Nanobody design against the putative monooxygenase YcnE

The target is the putative monooxygenase YcnE from Vibrio: MSQFCLIAEIQAHQGKAEAIEAQLKILVEASRKEEGCVAYELYRDETKADLFIMREIWASEQVLEQHQQTAHFQNFVAVAEKENLMASLVARPLTLVV

The starting nanobody, numbered sequentially along its chain: QVQLVESGGGLVQAGGSLRLSCAASGRTAPLLLVGWFRQAPGKEREIVGAIDLLSGSTYYADSVRGRVTISRDYAQNTVYLQMNSLKPEDTAVYYCAAANTVESDTTYEPSDFNYWGQGTQVTVSS

Backbone model:
């Protein structure tokens, strides 16, 4: 029924921001093709160069769960782990107010 | 909200095995980390192990390394703690905990977790 909205805060390890950005761009391109992906936008913080924000809207919570099982999402996770790209990840679900 | 329910606790003889379950319900999609903690009488709650729900990577405290395994069942939204070669000092209340945050370079403290189960008692007799 309701769309599932969240932001993901992605902190790169020092010196890894360019590498993780490249991987995140690949992830964005593939994710936008998914059935039920309503919004998938990548931002880089203007003052903290190693901080990225993904703004996500999915048709449902179940669609987000399916997204996390896709080959392109799993590949991003595997590369980020292998190359030690990501210092932290925070998933913050949101309720649309207006 | 997220609700976590532990099960599988009980009385077991030293040298025995026990499998604990943590069933998650509610808004579980943004969860990134599940941890198992334990608290013995008169002691502080301590980490037993954890699993990163996206990568599947696991962490185990030195006191239990080689004797426990954490695994998950995506279809049932359940995380398991398999404990083998149990000792009387493993007697404790075991807690499942979950978080919407994961960090790559840390030992896990209770304050790192947003959601907690009520705990299940494990008693190991000599």
């Amino acid at each position: 029924m309701s769309q599932f909205c969240l932001i993901a805060e992605i902190q790169a390890h020092q010196g890894k921001a360019e590498a993780i950005e490249a991987q995140l761009k690949i992830l964005v391109e593939a994710s936008r093709k998914e059935e039920g992906c309503v919004a998938y936008e990548l931002y880089r913080d203007e003052t903290k160069a190693d901080l990225f924000i993904m703004r996500e809207i999915w048709a449902s919570e179940q669609v987000l769960e399916q997204h996390q099982q896709t080959a392109h999402f799993q590949n991003f996770v595997a590369v980020a782990e292998k190359e030690n790209l990501m210092a932290s990840l925070v998933a913050r679900p949101l309720t649309l107010v207006v | 909200q997220v609700q976590l329910v532990e099960s599988g606790g009980g009385l077991v003889q030293a040298g025995g095995s026990l499998r604990l379950s943590c069933a998650a319900s509610g808004r579980t999609a943004p969860l990134l980390l599940v941890g198992w903690f334990r608290q013995a009488p008169g002691k502080e709650r301590e980490i037993v192990g954890a699993i990163d729900l996206l990568s599947g990577s696991t962490y185990y405290a030195d006191s239990v390394r080689g004797r426990v395994t954490i695994s998950r069942d995506y279809a049932q939204n359940t995380v398991y703690l398999q404990m083998n070669s149990l000792k009387p000092e493993d007697t404790a209340v075991y807690y499942c905990a979950a978080a919407n945050t994961v960090e790559s370079d840390t030992t896990y403290e209770p304050s790192d977790f947003n959601y907690w189960g009520q705990g299940t008692q494990v008693t190991v007799s000599s």

Every structure and binding outcome here is computed rather than measured.

The first trial puts lysine in place of the binder's Leu32, a CDR1 residue resting on target Leu89, Val90 and Ala91. Predicted binding after this change is much weaker. No reliable pose emerges, but a charge is probably costly on this nonpolar patch. The starting design remains the baseline, which only an improvement replaces.

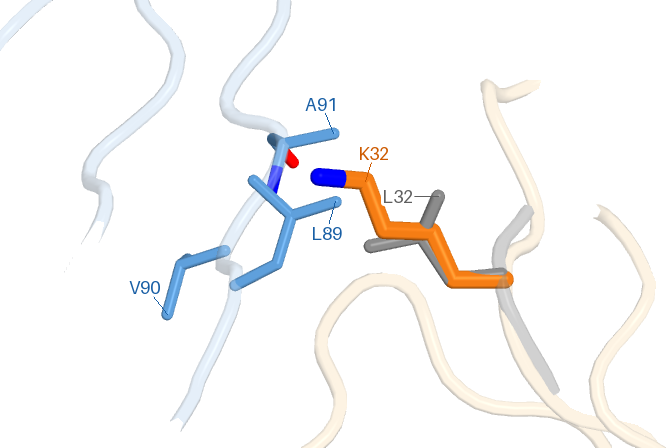
Lysine (orange) in place of Leu32 (gray), overlaid on the earlier pose, with target Leu89, Val90 and Ala91 (blue). These views use one predicted model apiece and draw its polar contacts as dashes; only those that persist from model to model count as bonds in the text.

Next come phenylalanine in place of the same Leu32 and threonine in place of CDR3's Ser104, which hydrogen-bonds to target His13 and the Ala87 backbone. The predicted effect on binding is strongly negative. Both positions keep their partners, but binder Ala29 loses target Glu61 and Leu64, suggesting that the ring displaces CDR1. Neither change is tested alone.

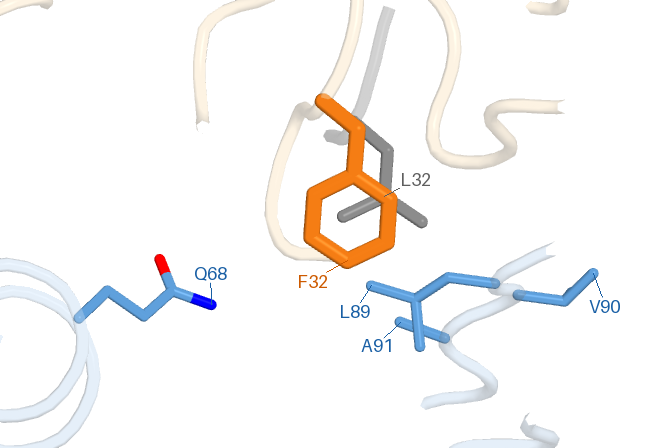
Phenylalanine in place of Leu32, with target Gln68, Leu89, Val90 and Ala91.

Ser57 in CDR2 hydrogen-bonds to target Glu81. If valine takes its place, the nanobody is expected to bind about equally well. Valine simply lies against Glu81, so the hydrogen bond seems dispensable.

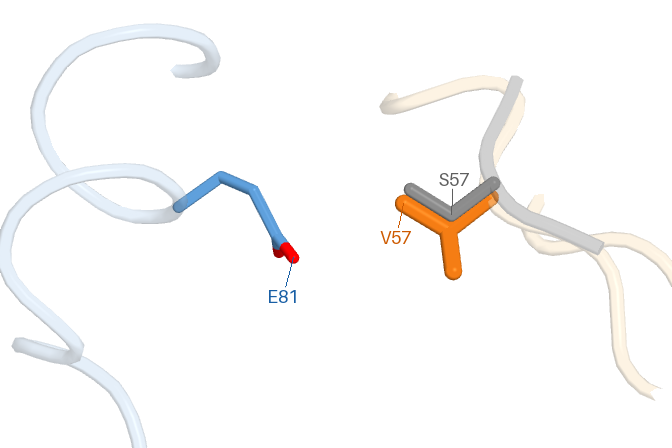
Valine in place of Ser57, with target Glu81.

Glycine goes in place of CDR1's Ala29, which sits against target Glu61, Leu64 and Glu65. Modelled binding afterward is about the same. The packing disappears but a backbone hydrogen bond to Glu61 survives, suggesting that the methyl group adds little.

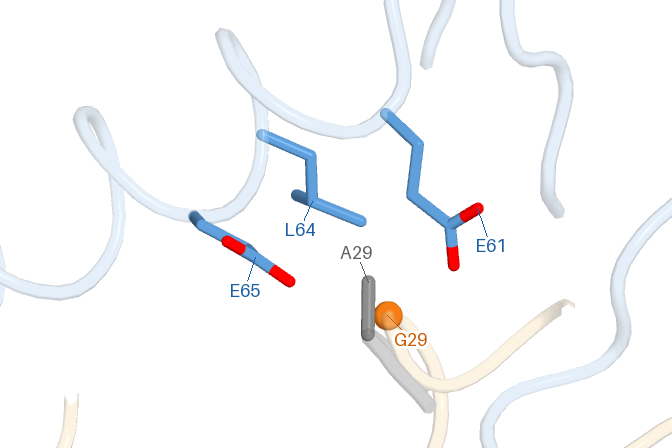
Glycine in place of Ala29, with target Glu61, Leu64 and Glu65.

Leu54 in CDR2 touches Phe73 and Val77 on a target helix. The computed effect of arginine in its place is negative. Arginine keeps both contacts and reaches target Leu89, but these hydrophobic neighbors probably compensate poorly for its charge.

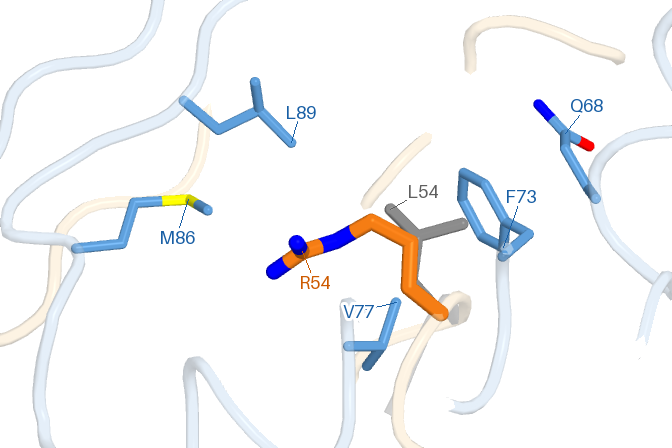
Arginine in place of Leu54, with target Phe73, Val77 and Leu89.

This trial combines glutamate in place of CDR1's Arg27, which lies on target Phe4, with glycine in place of Ser57, the partner of target Glu81. If both changes are made, the nanobody is predicted to bind far worse. Glu27 leaves Phe4 and only grazes target Glu61, while Gly57 has no lasting contact. Lost packing, repulsion between the glutamates or a looser CDR2 could each contribute.

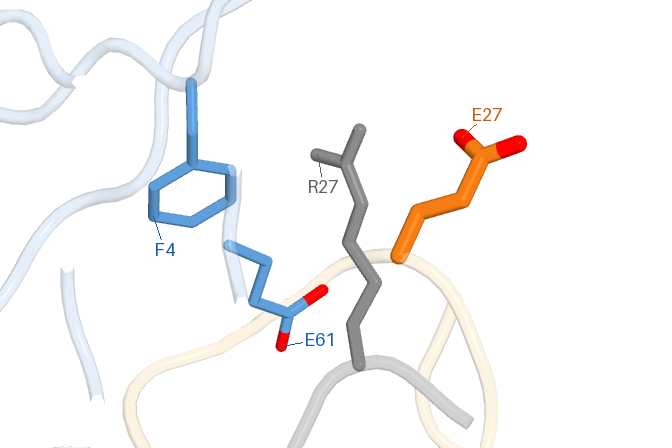
Glutamate in place of Arg27, with target Phe4 and Glu61.

Tryptophan goes in place of the binder's Leu54, beside target Phe73 and Val77. Predicted binding after the change is weaker, although tryptophan holds both contacts and adds target Leu89. Since arginine also loses ground here, size or shape may matter as well as charge.

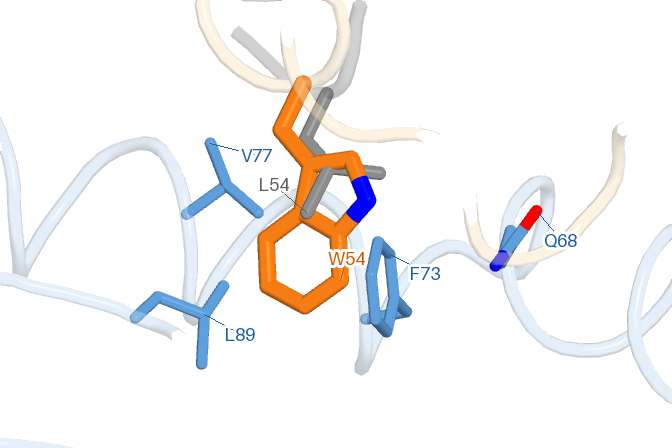
Tryptophan in place of Leu54, with target Phe73, Val77 and Leu89.

Asp105 in CDR3 has no consistent target contact. The modelled effect of valine in its place is roughly neutral. Valine finds no partner either, which probably explains the indifference.

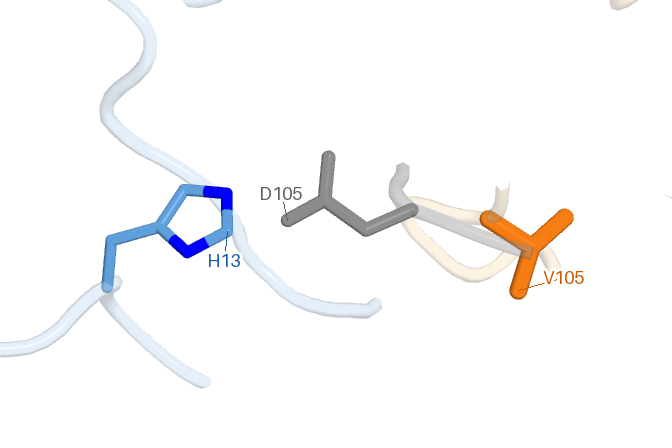
Valine in place of Asp105, with target His13.

Tyrosine in place of the binder's Arg27, on target Phe4, comes with isoleucine in place of CDR3's Val102, whose backbone pairs with that of target Leu89. If both are introduced, the nanobody is expected to bind about as well. Both interactions persist, plausibly because a ring can also cover Phe4 and isoleucine suits strand pairing much as valine does.

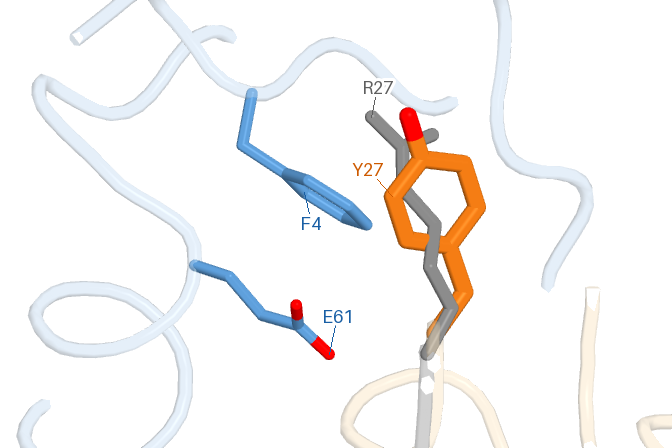
Tyrosine in place of Arg27, with target Phe4 and Glu61.

Now leucine goes in place of the binder's Ala29, against target Glu61, Leu64 and Glu65, and phenylalanine in place of Leu54, against target Phe73 and Val77. Computed binding afterward is much weaker. Phe54 adds target Phe76, Met86 and Leu89, but binder residues 28 and 29 lose their backbone hydrogen bonds to Glu61. Extra bulk at either site may unseat CDR1.

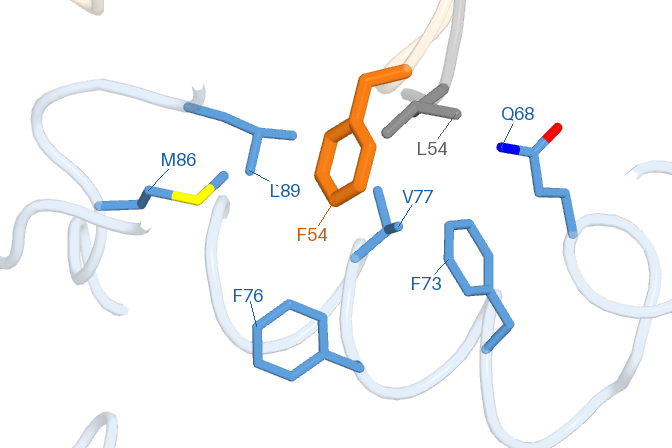
Phenylalanine in place of Leu54, with target Phe73, Phe76, Val77, Met86 and Leu89.

Arginine in place of the binder's Ser57, which bonds to target Glu81, is paired with aspartate in place of CDR3's Asn114, which has no stable target contact. The predicted effect on binding is positive, and both changes enter the baseline. Arg57 merely brushes Glu81 and Asp114 gains no partner, so the contacts don't explain the gain, and neither change can be credited alone.

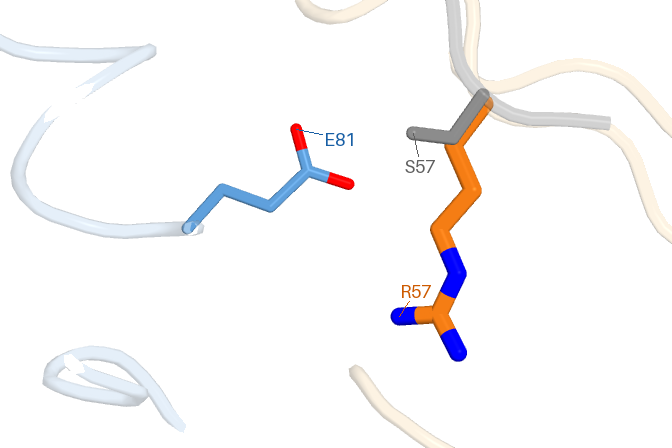
Arginine in place of Ser57, with target Glu81.

In this baseline, binder Ala29 keeps its helix contacts and bonds through its backbone to target Glu61 and Gln68. Valine goes in its place, with phenylalanine in place of Arg57, near target Glu81. If both changes are made, the nanobody is predicted to bind far worse. Val29 keeps the packing but drops the Gln68 bond, and Phe57 engages nothing steadily. Crowding at 29 or the lost charge at 57 might be responsible.

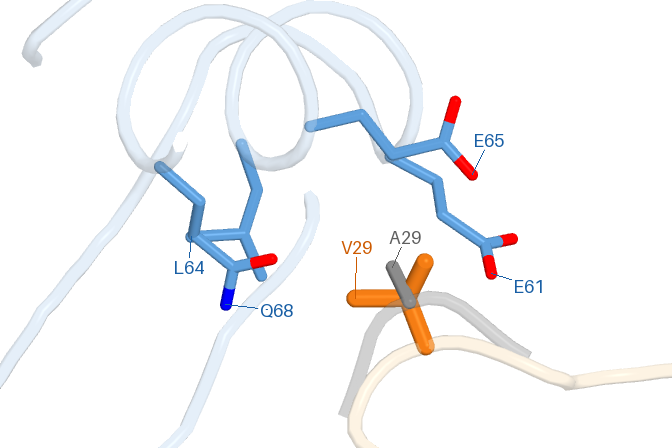
Valine in place of Ala29, with target Glu61, Leu64, Glu65 and Gln68.

Lysine goes in place of the binder's Arg57, which skims target Glu81. Expected binding after this change is about the same. Lysine forms a salt bridge with Glu81, perhaps repaying only the cost of shedding water, and arginine stays.

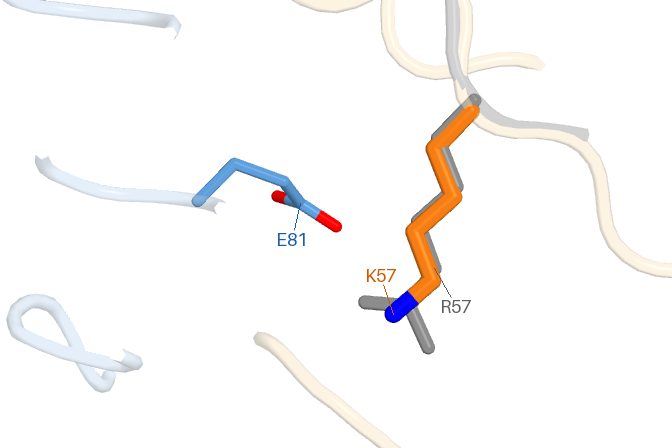
Lysine in place of Arg57, with target Glu81.

Serine in place of CDR1's Thr28, whose backbone bonds to target Glu61, accompanies glutamate in place of Ser104, now bonded to target His13, Met86 and Ala87. The computed effect is roughly neutral. The Met86 bond goes, but the others remain, probably because backbone bonds tolerate different side chains and glutamate can also partner His13.

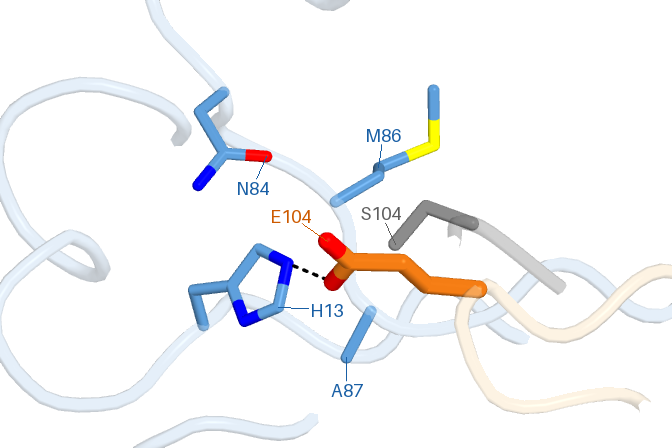
Glutamate in place of Ser104, with target His13, Met86 and Ala87.

If histidine goes in place of the binder's Leu32, on target Leu89, Val90 and Ala91, the nanobody is predicted to bind far worse. Histidine loses Val90, and a flat, polar ring seems a poor substitute for a branched hydrocarbon.

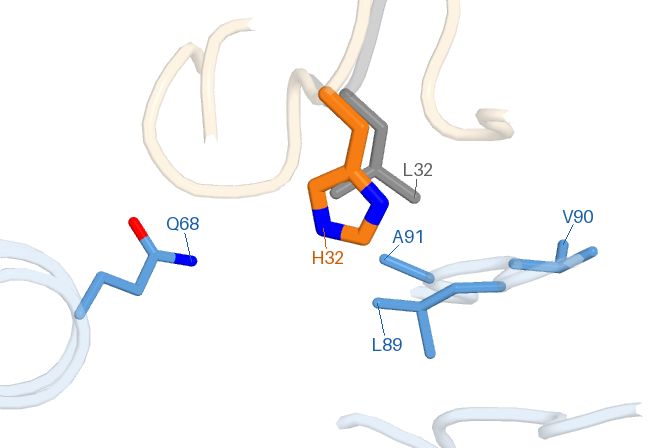
Histidine in place of Leu32, with target Leu89, Val90 and Ala91.

Tyrosine is tried in place of Leu32, on the same target patch. Modelled binding afterward is much weaker. Tyrosine retains leucine's partners, but binder Ala29 loses target Glu61 and Leu64, while binder Pro30 gains target Leu6 and Leu64. This single change echoes the earlier phenylalanine result, supporting the idea that a large ring shifts CDR1.

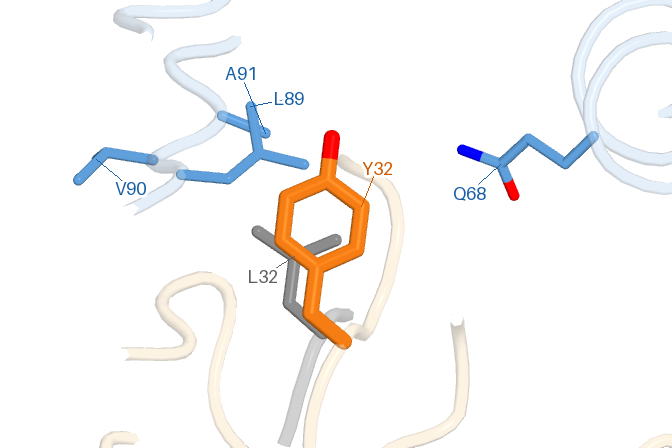
Tyrosine in place of Leu32, with target Gln68, Leu89, Val90 and Ala91.

The binder's Ser104 bonds to target His13, Met86 and Ala87. The predicted effect of tyrosine in its place is about neutral. Tyrosine keeps the Ala87 backbone bond and lies along target Met86, Ala87 and Ser88, while binder Asp105 takes over His13, apparently an even trade.

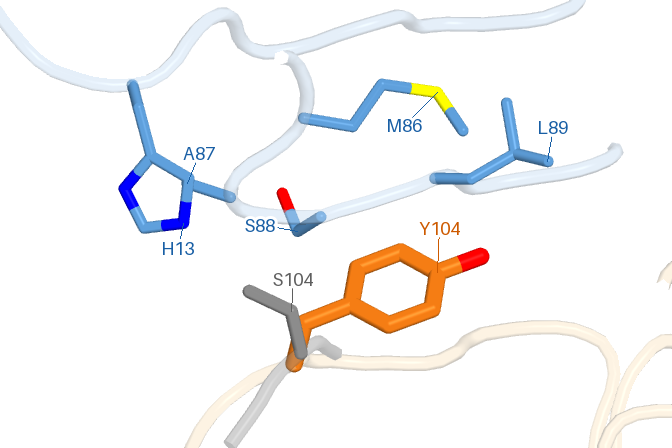
Tyrosine in place of Ser104, with target His13, Met86, Ala87 and Ser88.

Lysine in place of the binder's Arg27, now touching target Phe4 and Pro93, joins phenylalanine in place of Leu32, on target Leu89 through Ala91. If both are introduced, the nanobody is expected to bind far worse. Lys27 loses both partners and hardly reaches target Glu61. Phe32 keeps its contacts, but binder Ala29 loses its helix packing. The ring is again a suspect, though lysine may contribute.

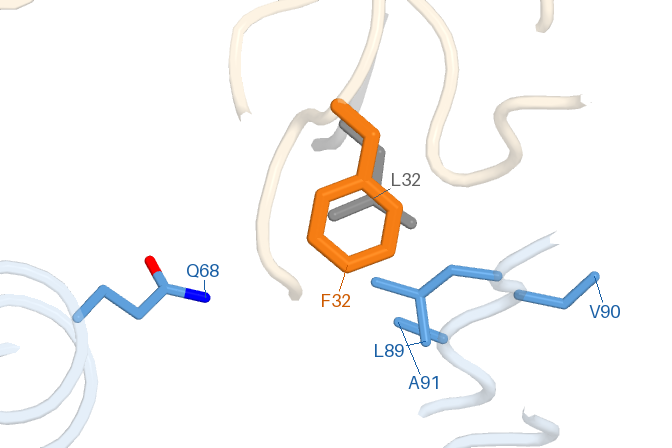
Phenylalanine in place of Leu32, with target Leu89, Val90 and Ala91.

Phenylalanine goes in place of CDR1's Pro30, which rests on target Phe4 and Pro93. Predicted binding after this change is stronger, and it joins the baseline. Phe30 keeps both partners, while binder Tyr74 and Asn100 gain packing against target Gln69 and Ala91, respectively. The aromatic ring probably covers the nonpolar patch more fully.

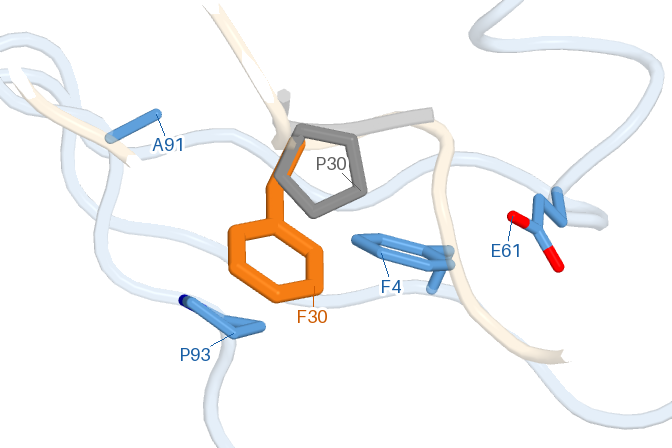
Phenylalanine in place of Pro30, with target Phe4, Glu61, Ala91 and Pro93.

The best design overall has a confidently modelled interface and is predicted to bind better than the start. It carries phenylalanine in place of Pro30, arginine in place of Ser57 and aspartate in place of Asn114: QVQLVESGGGLVQAGGSLRLSCAASGRTAFLLLVGWFRQAPGKEREIVGAIDLLSGRTYYADSVRGRVTISRDYAQNTVYLQMNSLKPEDTAVYYCAAANTVESDTTYEPSDFDYWGQGTQVTVSS

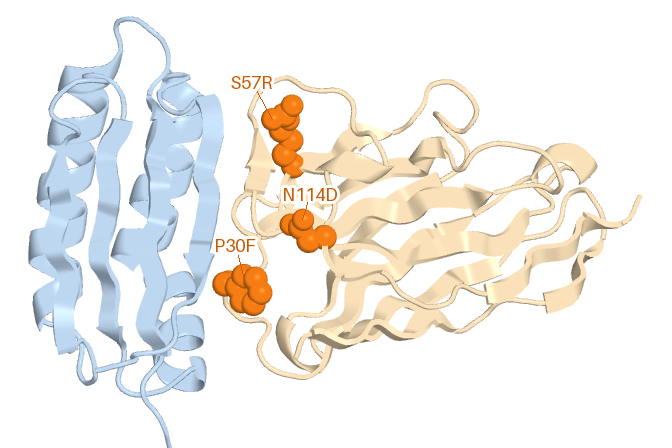
The final complex, with the target pale blue, the binder pale orange and the changed side chains as orange spheres.

The predictions favor a binder that combines backbone hydrogen bonds with closely sized hydrophobic side chains. CDR3 residues 100, 102 and 104 pair with the target strand at Ala91, Leu89 and Ala87, and position 104 accepts quite varied side chains. In CDR1, the backbones of residues 28 and 29 hold target Glu61, with alanine or glycine the safest choice at 29.

For packing, the models prefer phenylalanine at binder position 30 against target Phe4 and Pro93, arginine or tyrosine at 27 against Phe4, leucine at 32 on the target strand, and leucine at 54 by target Phe73. Binder Arg57 and Asp114 are favored as a pair, with lysine about as good at 57. The predictions argue against charges or rings at 32 and larger residues at 54, and, less certainly because they come with other changes, against bulk at 29 and glutamate or lysine at 27. Extra contacts do not appear to pay when they pull CDR1 away from the target helix.